# Mutating a minibinder against immunity protein 50 from Gilliamella apicola

Target sequence: MYWNELDGSFLLNKVFSNPVKINEIDIFDIRIDREGATVIITFDLIDELPDNPLPKWIKGYNRCRCGINCGCVSAIKIEGISTNMPAKIKIDKNDHYNEVSINGSTIYLYLKCTHIQFMGPSVYISN

Starting binder, 92 residues: MSKFEKIVKKVAKKLKKKPYPGVLSQSVIEEGIVDVDEDNFDEVQSIVEKAYIEFLIENNLLPKLGMTEEKAKRSLRRQFKIAWDFYFKPRR

The predicted pose of the binder on its target:
């Protein structure tokens, strides 16, 4: 599955010449917002950078921040929060709901929701 | 009609299937990415909020979502700010 297959991939399609496969991420933030029962997960892509940058983007960026905005979350489980959370992410869609599974050496996350909106990309420099 | 009002109308057609404030906010920022900046944050947010609330009222969606108008406005403003910061000021 590719990130480009999610709703909200308009900018992703513009700044990457090739489809970006859903695989490894480095989790930055997990936000649970009870309004609308939403969970926002933000992360950096592992070894993927935009090759068609927007004119306004900072030159010399070396990180690509993305996210998913999950709506109507009915279940969430989180174990293994730490200060570094590289992981593999999998999204399973069916006719009734979506399942998000994130599995890393420290983090386990599972959620069930009705809608997933892709966020990003945005870029920055990390020293 | 401003370019932002045109973008919002185009995106709002998608809300009939997915009435989430994040869908409208993120899509408008993405489709308007060339034109959105710090100088027009309040203008764009106001246009997006108005369109979202009008959509919810016209389709009788506030009761279905369990929301008052005030809660829906706050939710939209929060989602718009989150999306705006995400696209322009990613946190380290």
């Amino acid at each position: 599955m590719y990130w480009n297959e999610l709703d909200g991939s308009f900018l992703l399609n513009k700044v990457f010449s090739n489809p970006v496969k859903i695989n490894e991420i480095d989790i930055f933030d997990i936000r649970i917002d009870r309004e609308g029962a939403t969970v926002i997960i933000t992360f950096d892509l592992i070894d993927e950078l935009p090759d068609n940058p927007l004119p306004k983007w900072i030159k010399g960026y070396n990180r690509c921040r993305c996210g998913i905005n999950c709506g109507c979350v009915s279940a969430i489980k989180i174990e293994g929060i730490s200060t570094n959370m590289p992981a593999k992410i999998k999204i399973d869609k069916n006719d009734h709901y979506n399942e998000v599974s994130i599995n890393g050496s420290t983090i386990y996350l599972y959620l069930k929701c009705t809608h997933i909106q892709f966020m990003g990309p945005s870029v920055y420099i990390s020293n | 009609m401003s370019k932002f009002e045109k973008i919002v109308k185009k995106v709002a057609k998608k809300l009939k299937k997915k009435p989430y404030p994040g869908v409208l906010s993120q899509s408008v920022i993405e489709e308007g990415i060339v034109d959105v900046d710090e100088d027009n944050f309040d203008e764009v947010q106001s246009i997006v909020e108005k369109a979202y609330i009008e959509f919810l009222i016209e389709n009788n969606l506030l009761p279905k979502l369990g929301m008052t108008e005030e809660k829906a406005k706050r939710s939209l403003r929060r989602q718009f700010k989150i999306a705006w910061d995400f696209y322009f000021k990613p946190r380290r």

The site was mostly β-strand, with small helical and loop patches. The binder's helix 5 lay across the target's Arg31, Ile40, Thr42, Arg65 and Met119, and its tail reached Tyr124. Binder helix 2 and the preceding loop met the target's Phe10, Asn69 and His115.

None of these binders was made or assayed, so every structure and binding effect is a prediction. Each mutant was built on, and compared with, the best design so far, called the baseline. Mutations are always in the binder, and the residues they contact are the target's.

## 1. Ile82 to Phe and Phe86 to Gln

Both positions lay in helix 5. Ile82 rested on the target's Arg31 and Ile40, while Phe86 packed against Thr42, Arg65, Cys66, Met119 and Gly120.

The mutant came out far behind in the prediction. Phe82 additionally reached Thr42 and Met119, but Gln86 kept only Thr42, and the binder shifted on the target. A polar amide probably replaced the ring poorly, although the added bulk at 82 may also have hurt.

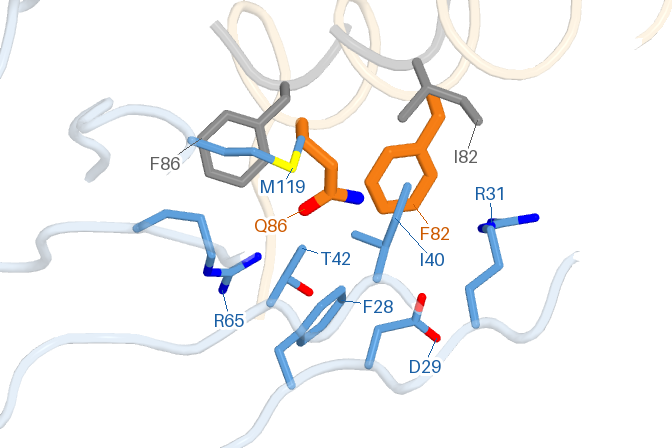
Ile82 to Phe and Phe86 to Gln near the target's Arg31, Ile40, Thr42 and Met119, with old side chains gray, new ones orange and target residues blue. Throughout, dashed lines are the polar contacts of just the one model drawn; the text follows the consensus of the predictions, so the two can differ.

## 2. Leu76 to Ile and Arg91 to Ser

Leu76, in helix 5, had no regular partner. In the tail, Arg91 lay against the target's Phe28, formed a salt bridge with Asp29 and hydrogen-bonded through its backbone to Arg65.

This pair was predicted to bind better and became the baseline. Ile76 stayed off the target, and Ser91 kept only the backbone bond. The binder's Arg78 also no longer sat close to the target's Arg31. Less repulsion between those positive charges may have helped, but neither mutation could be credited alone.

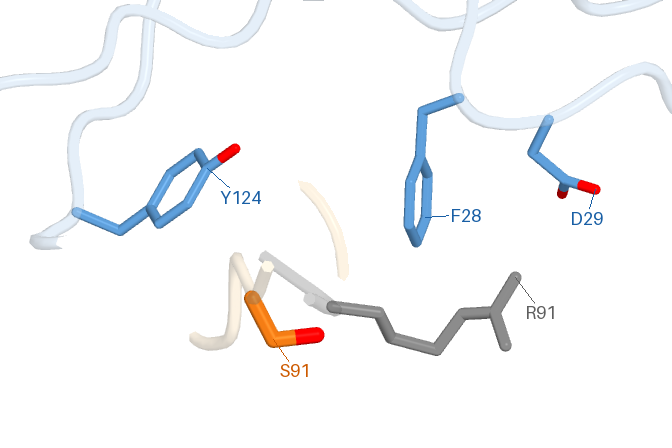
Arg91 to Ser, with the target's Phe28, Asp29 and Tyr124.

## 3. Val34 to Gln and Ile57 to Lys

The loop residue Val34 made a backbone hydrogen bond to the target's Lys56. Ile57, in helix 3, made no lasting contact.

The mutant outperformed the baseline in silico, and both mutations were carried forward. Gln34 kept the same bond and Lys57 found no partner, so the contacts did not explain the gain.

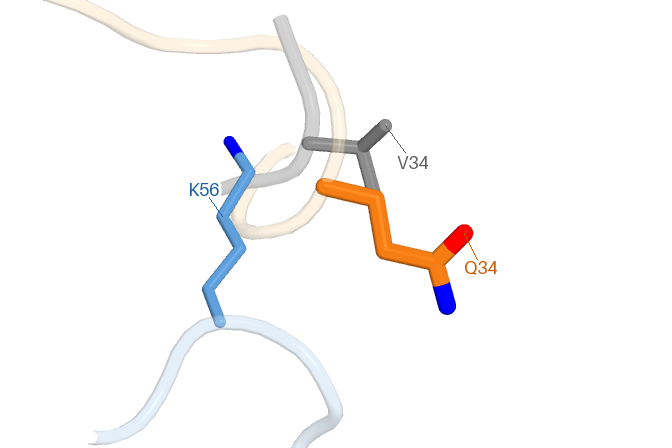
Val34 to Gln beside the target's Lys56.

## 4. Gln34 to Lys and Arg74 to Lys

Gln34 held the backbone bond to the target's Lys56, and Arg74, in helix 5, formed a salt bridge with Glu35.

Predicted binding was much worse. Lys34 only grazed Lys56, and Lys74 had no stable partner. Placing one lysine near another may have been unfavorable, and at 74 the same charge evidently did not reproduce arginine's reach and hydrogen-bonding geometry.

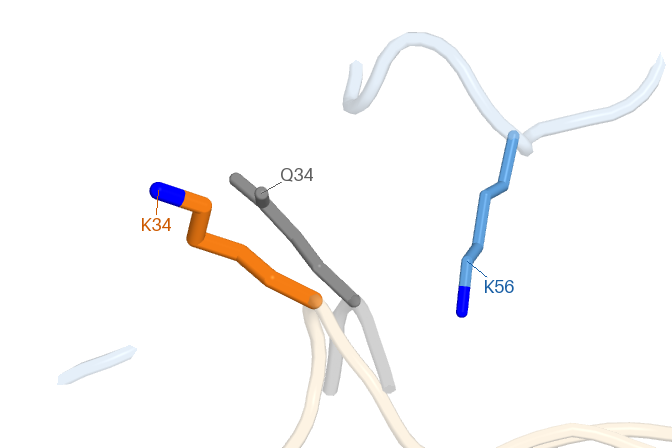
Gln34 to Lys beside the target's Lys56.

## 5. Val23 to Asn and Ser91 to Val

Val23, in the loop before helix 2, packed on the target's His115. Ser91 made its backbone bond to Arg65.

This mutant underperformed by a wide margin in silico. Val91 kept the bond, while Asn23 lay against Gln117 instead of His115. The binder's nearby Tyr20 lost the target's Gly71 and Thr114, suggesting that a polar residue at 23 unsettled the loop, though Val91 may share the blame.

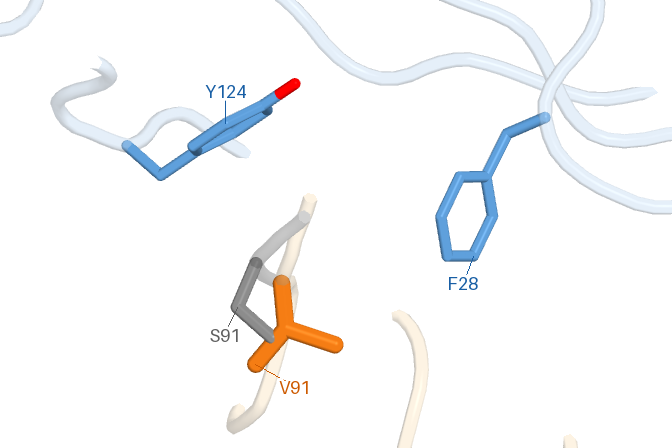
Ser91 to Val, with the target's Phe28 and Tyr124.

## 6. Glu30 to Asp and Phe86 to Asp

Glu30, in helix 2, leaned on the target's Leu11. Phe86 filled the patch around Thr42 and Met119 and made a backbone hydrogen bond to Ser122.

A far weaker binder was expected. Asp30 merely brushed the target, Asp86 retained only the backbone bond, and the binder's Gln26 lost its hydrogen bonds to the target's Asn69 and Phe118. A short carboxylate probably left the patch at 86 unfilled and was costly to remove from water.

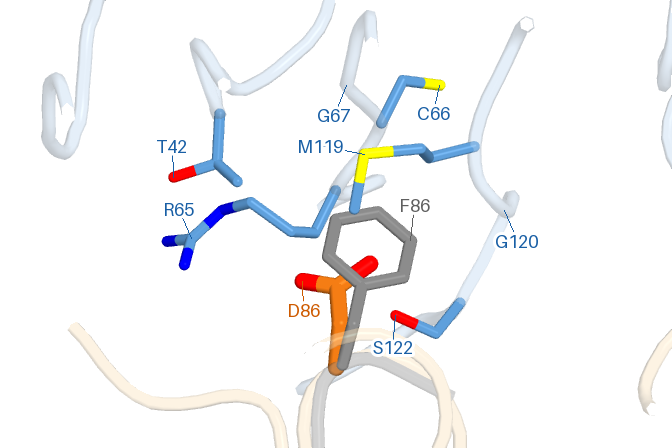
Phe86 to Asp among the target's Thr42, Arg65, Cys66, Met119 and Ser122.

## 7. Arg78 to Glu and Gln79 to Arg

In the baseline's helix 5, Arg78 bridged to the target's Asp33 and Glu35, and Gln79 hydrogen-bonded to Asn69.

The mutant came out behind in the prediction. Glu78 made no consistent contact. Arg79 took over both salt bridges, but gave up Asn69 and approached the target's positive Arg31. The binder's Arg74 also lost its bridge. Position 78 seemed the better place from which to offer these acids a positive charge.

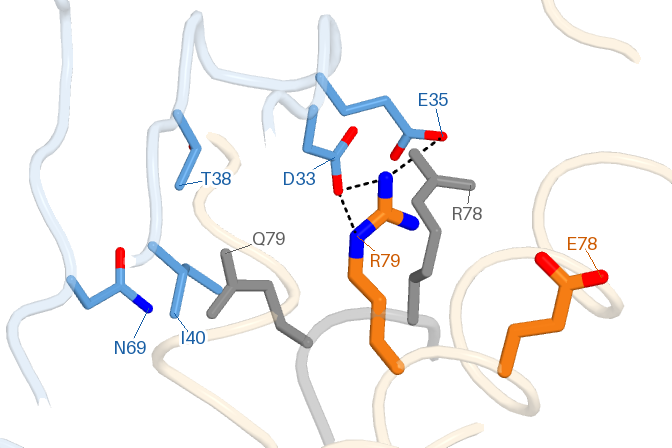
Arg78 to Glu and Gln79 to Arg, with the target's Asp33, Glu35 and Asn69.

## 8. Phe86 to Tyr and Pro90 to Val

Phe86 sat in its usual patch, and Pro90, in the tail, rested on the target's Ser122 and Tyr124.

The pair was predicted to bind far worse. Yet Tyr86 kept the packing and added hydrogen bonds to the backbone of Arg65, Cys66, Met119 and Ser122, while Val90 added Arg65 to proline's partners. The contacts did not account for the drop. A crowded hydroxyl or a more flexible tail might have contributed.

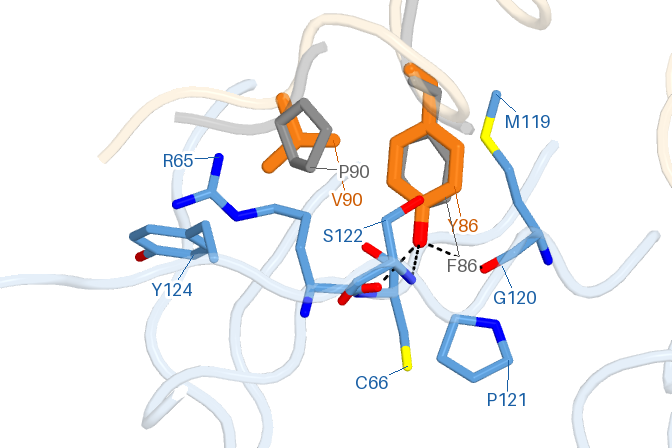
Phe86 to Tyr and Pro90 to Val, with the target's Arg65, Met119, Ser122 and Tyr124.

## 9. Glu31 to Arg and Phe86 to Tyr

The binder's Glu31, in helix 2, had no steady partner in this baseline. Phe86 packed between the target's Thr42, Arg65 and Met119.

In silico, the mutant underperformed badly. The new arginine lay on the target's Phe10, and Tyr86 again added hydrogen bonds to the target backbone. Two large losses sharing Tyr86 suggested that those bonds did not repay the cost of burying a hydroxyl, although tyrosine was never tried alone.

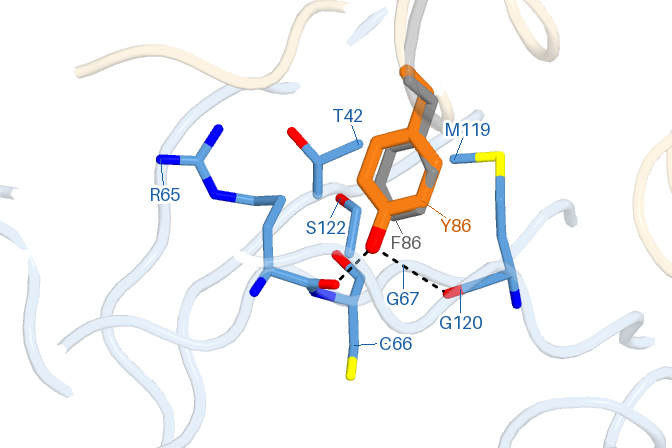
Phe86 to Tyr among the target's Thr42, Arg65, Cys66 and Met119.

## 10. Met67 to Arg and Ile82 to Met

The loop residue Met67 only skimmed the target's Glu35, while Ile82 packed on Arg31 and Ile40.

The result was expected to be a weaker binder. Arg67 formed no salt bridge with Glu35, and Met82 kept Arg31 but lost Ile40. Compact, branched isoleucine may have fitted this spot better than either flexible methionine or the bulky phenylalanine of mutant 1.

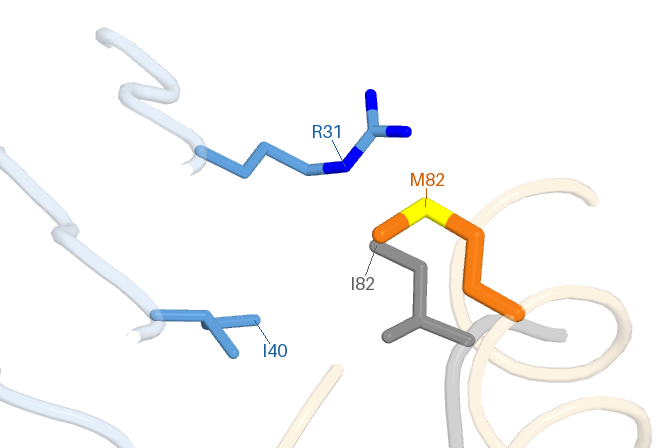
Ile82 to Met, with the target's Arg31 and Ile40.

## 11. Gln26 to Ala and Gln34 to Ile

From helix 2, Gln26 hydrogen-bonded to the target's Asn69 and the backbone of Phe118, and packed on Met119. Gln34 made its backbone bond to Lys56.

The prediction put this mutant far behind. Ile34 preserved that bond, whereas Ala26 kept only Met119. In helix 5, the binder also lost its links from Arg74, Gln79 and Ile82 to the target's Glu35, Asn69 and Ile40. The missing amide at 26 was the likelier cause, since a methyl group cannot hydrogen-bond.

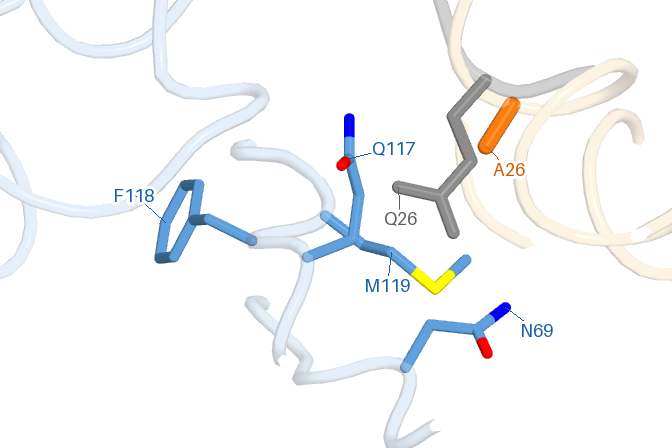
Gln26 to Ala, with the target's Asn69, Phe118 and Met119.

## 12. Glu30 to Ala and Phe86 to Leu

Glu30 lay against the target's Leu11, and Phe86 covered the patch running from Thr42 to Gly120.

The mutant was predicted to bind worse. Ala30 made only a glancing contact with Phe10. Leu86 retained most of the ring's partners but missed Gly120. The drop was smaller than with Gln, Asp or Tyr at 86, consistent with a preference for purely nonpolar side chains, though the accompanying mutations differed.

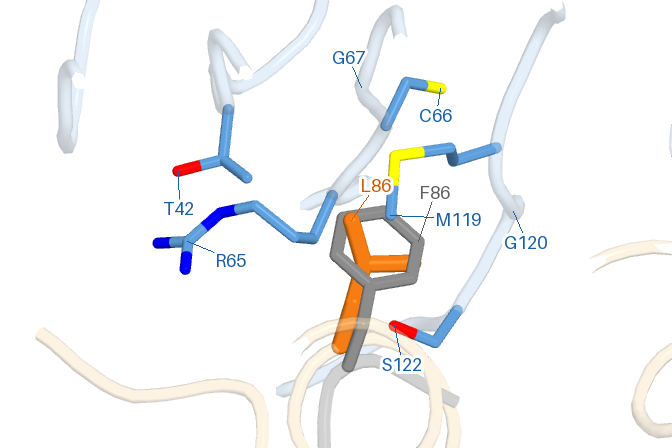
Phe86 to Leu among the target's Thr42, Arg65, Met119 and Gly120.

## 13. Glu30 to Leu and Arg78 to Lys

Glu30 touched the target's Leu11, and Arg78 paired with both Asp33 and Glu35.

This combination fell far behind in the prediction. Leu30 moved onto Gly8, and Lys78 bridged only to Asp33, probably because its single amino group spans two acids less readily than arginine's broad tip. As in both earlier mutants that replaced Glu30, the binder's Gln26 lost its bond to the target's Asn69.

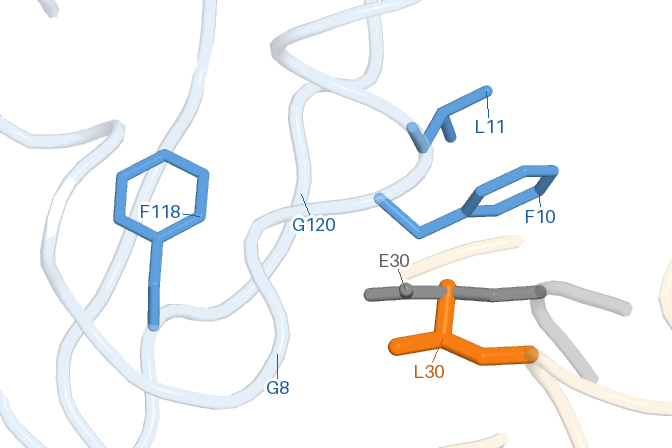
Glu30 to Leu, with the target's Gly8, Phe10 and Leu11.

## 14. Glu31 to Met and Lys71 to Tyr

Glu31 made no regular contact. Lys71, in helix 5, lay on the target's Glu35, close to its positive Arg34.

The mutant was expected to be a much weaker binder. Met31 packed on Phe10, while Tyr71 hardly reached Glu35 and Gly36. The binder's Tyr20 lost the target's Cys72 and Thr114, and Gln26 lost Asn69. These rearrangements may have outweighed any relief from repulsion at 71.

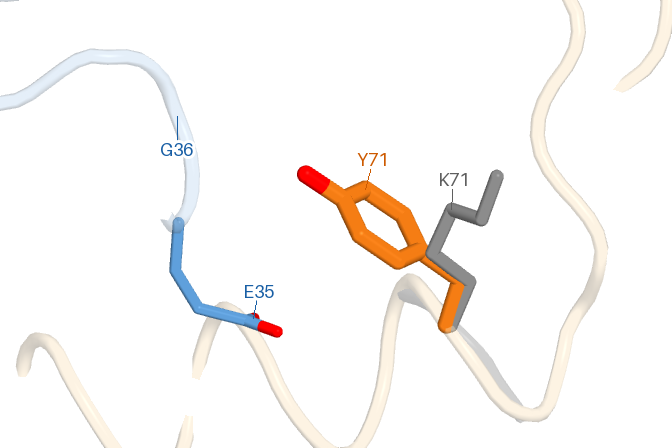
Lys71 to Tyr near the target's Glu35 and Gly36, with the old binder laid onto the new pose.

## 15. Pro19 to Gly and Ser75 to Phe

Pro19, in a loop, had no consistent partner, and Ser75, in helix 5, only grazed the target's Gly36.

The mutant came out ahead in the prediction and became the baseline. Phe75 packed on Asp33, Gly36 and Thr38, plausibly covering surface that serine was too small to reach. Gly19 stayed off the target, but the binder's Val23 gained the target's Asn69 and Gln117, and Ser27 bonded to Gln117. Tyr20 lost its bond to the target's Thr114. A more flexible loop may therefore have contributed too.

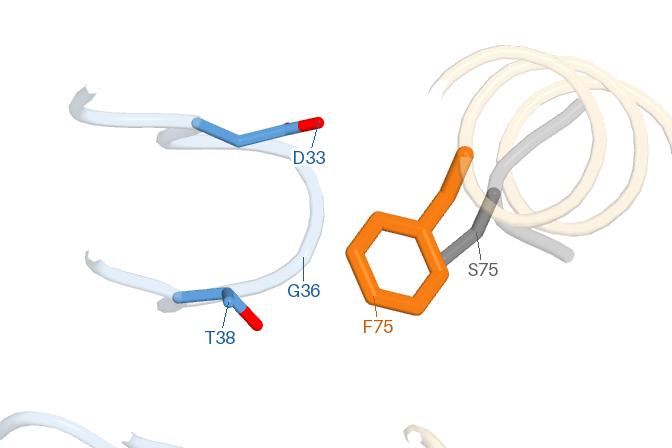
Ser75 to Phe, with the target's Asp33, Gly36 and Thr38.

## 16. Tyr20 to Asn and Phe75 to Ala

The loop residue Tyr20 packed on the target's Gly71, Cys72 and His115, while Phe75 covered Asp33, Gly36 and Thr38.

The mutant was predicted to bind much worse. Both smaller side chains scarcely touched the target, and the binder's Lys18 lost its salt bridge to the target's Asp7. Lost aromatic packing was the probable cause, though the two rings' shares could not be separated.

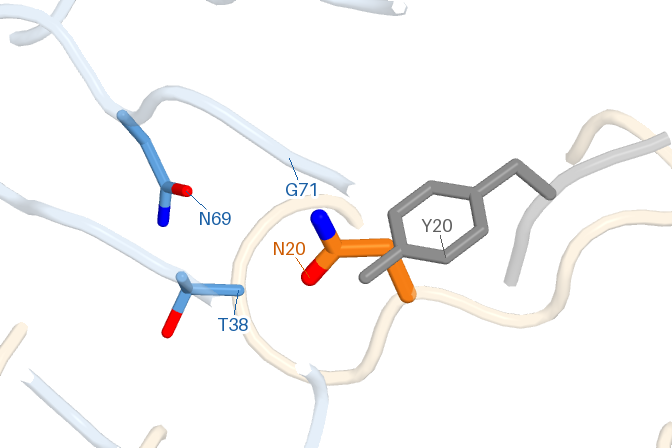
Tyr20 to Asn near the target's Thr38, Asn69 and Gly71, with the old binder laid onto the new pose.

## The final design and what the target wants

Mutant 15 was the overall best, far ahead of the start in the prediction and with a confidently modelled interface. It carried Pro19 to Gly, Val34 to Gln, Ile57 to Lys, Ser75 to Phe, Leu76 to Ile and Arg91 to Ser.

Final sequence: MSKFEKIVKKVAKKLKKKGYPGVLSQSVIEEGIQDVDEDNFDEVQSIVEKAYIEFLKENNLLPKLGMTEEKAKRFIRRQFKIAWDFYFKPSR

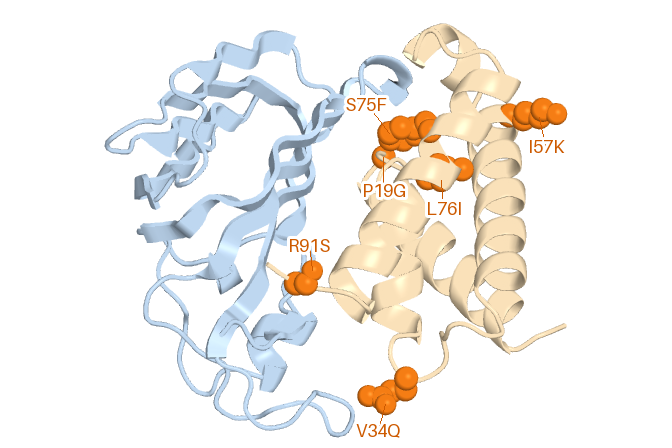
The final complex, with the target pale blue, the binder pale orange and side chains that differ from the start as orange spheres.

Mutations came in pairs, so preferences at single positions remain inferences. Along binder helix 5, the predictions favor phenylalanine at 86 against the target's Thr42 and Met119, isoleucine at 82 against Ile40, and an aromatic ring at 75 over Gly36. They favor arginine at 74 and 78, facing the target's acidic Asp33 and Glu35.

Elsewhere on the binder, they favor a ring at 20, a small nonpolar residue at 23, glutamate at 30, and glutamine at 26 and 79 to bond with the target's Asn69. Positions 34 and 91 bond through their backbones and suit glutamine and serine.

The predictions disfavor polar or charged groups at 86, even tyrosine's hydroxyl, as well as lysine in place of the bridging arginines and extra positive charge near the target's Arg31 or Lys56.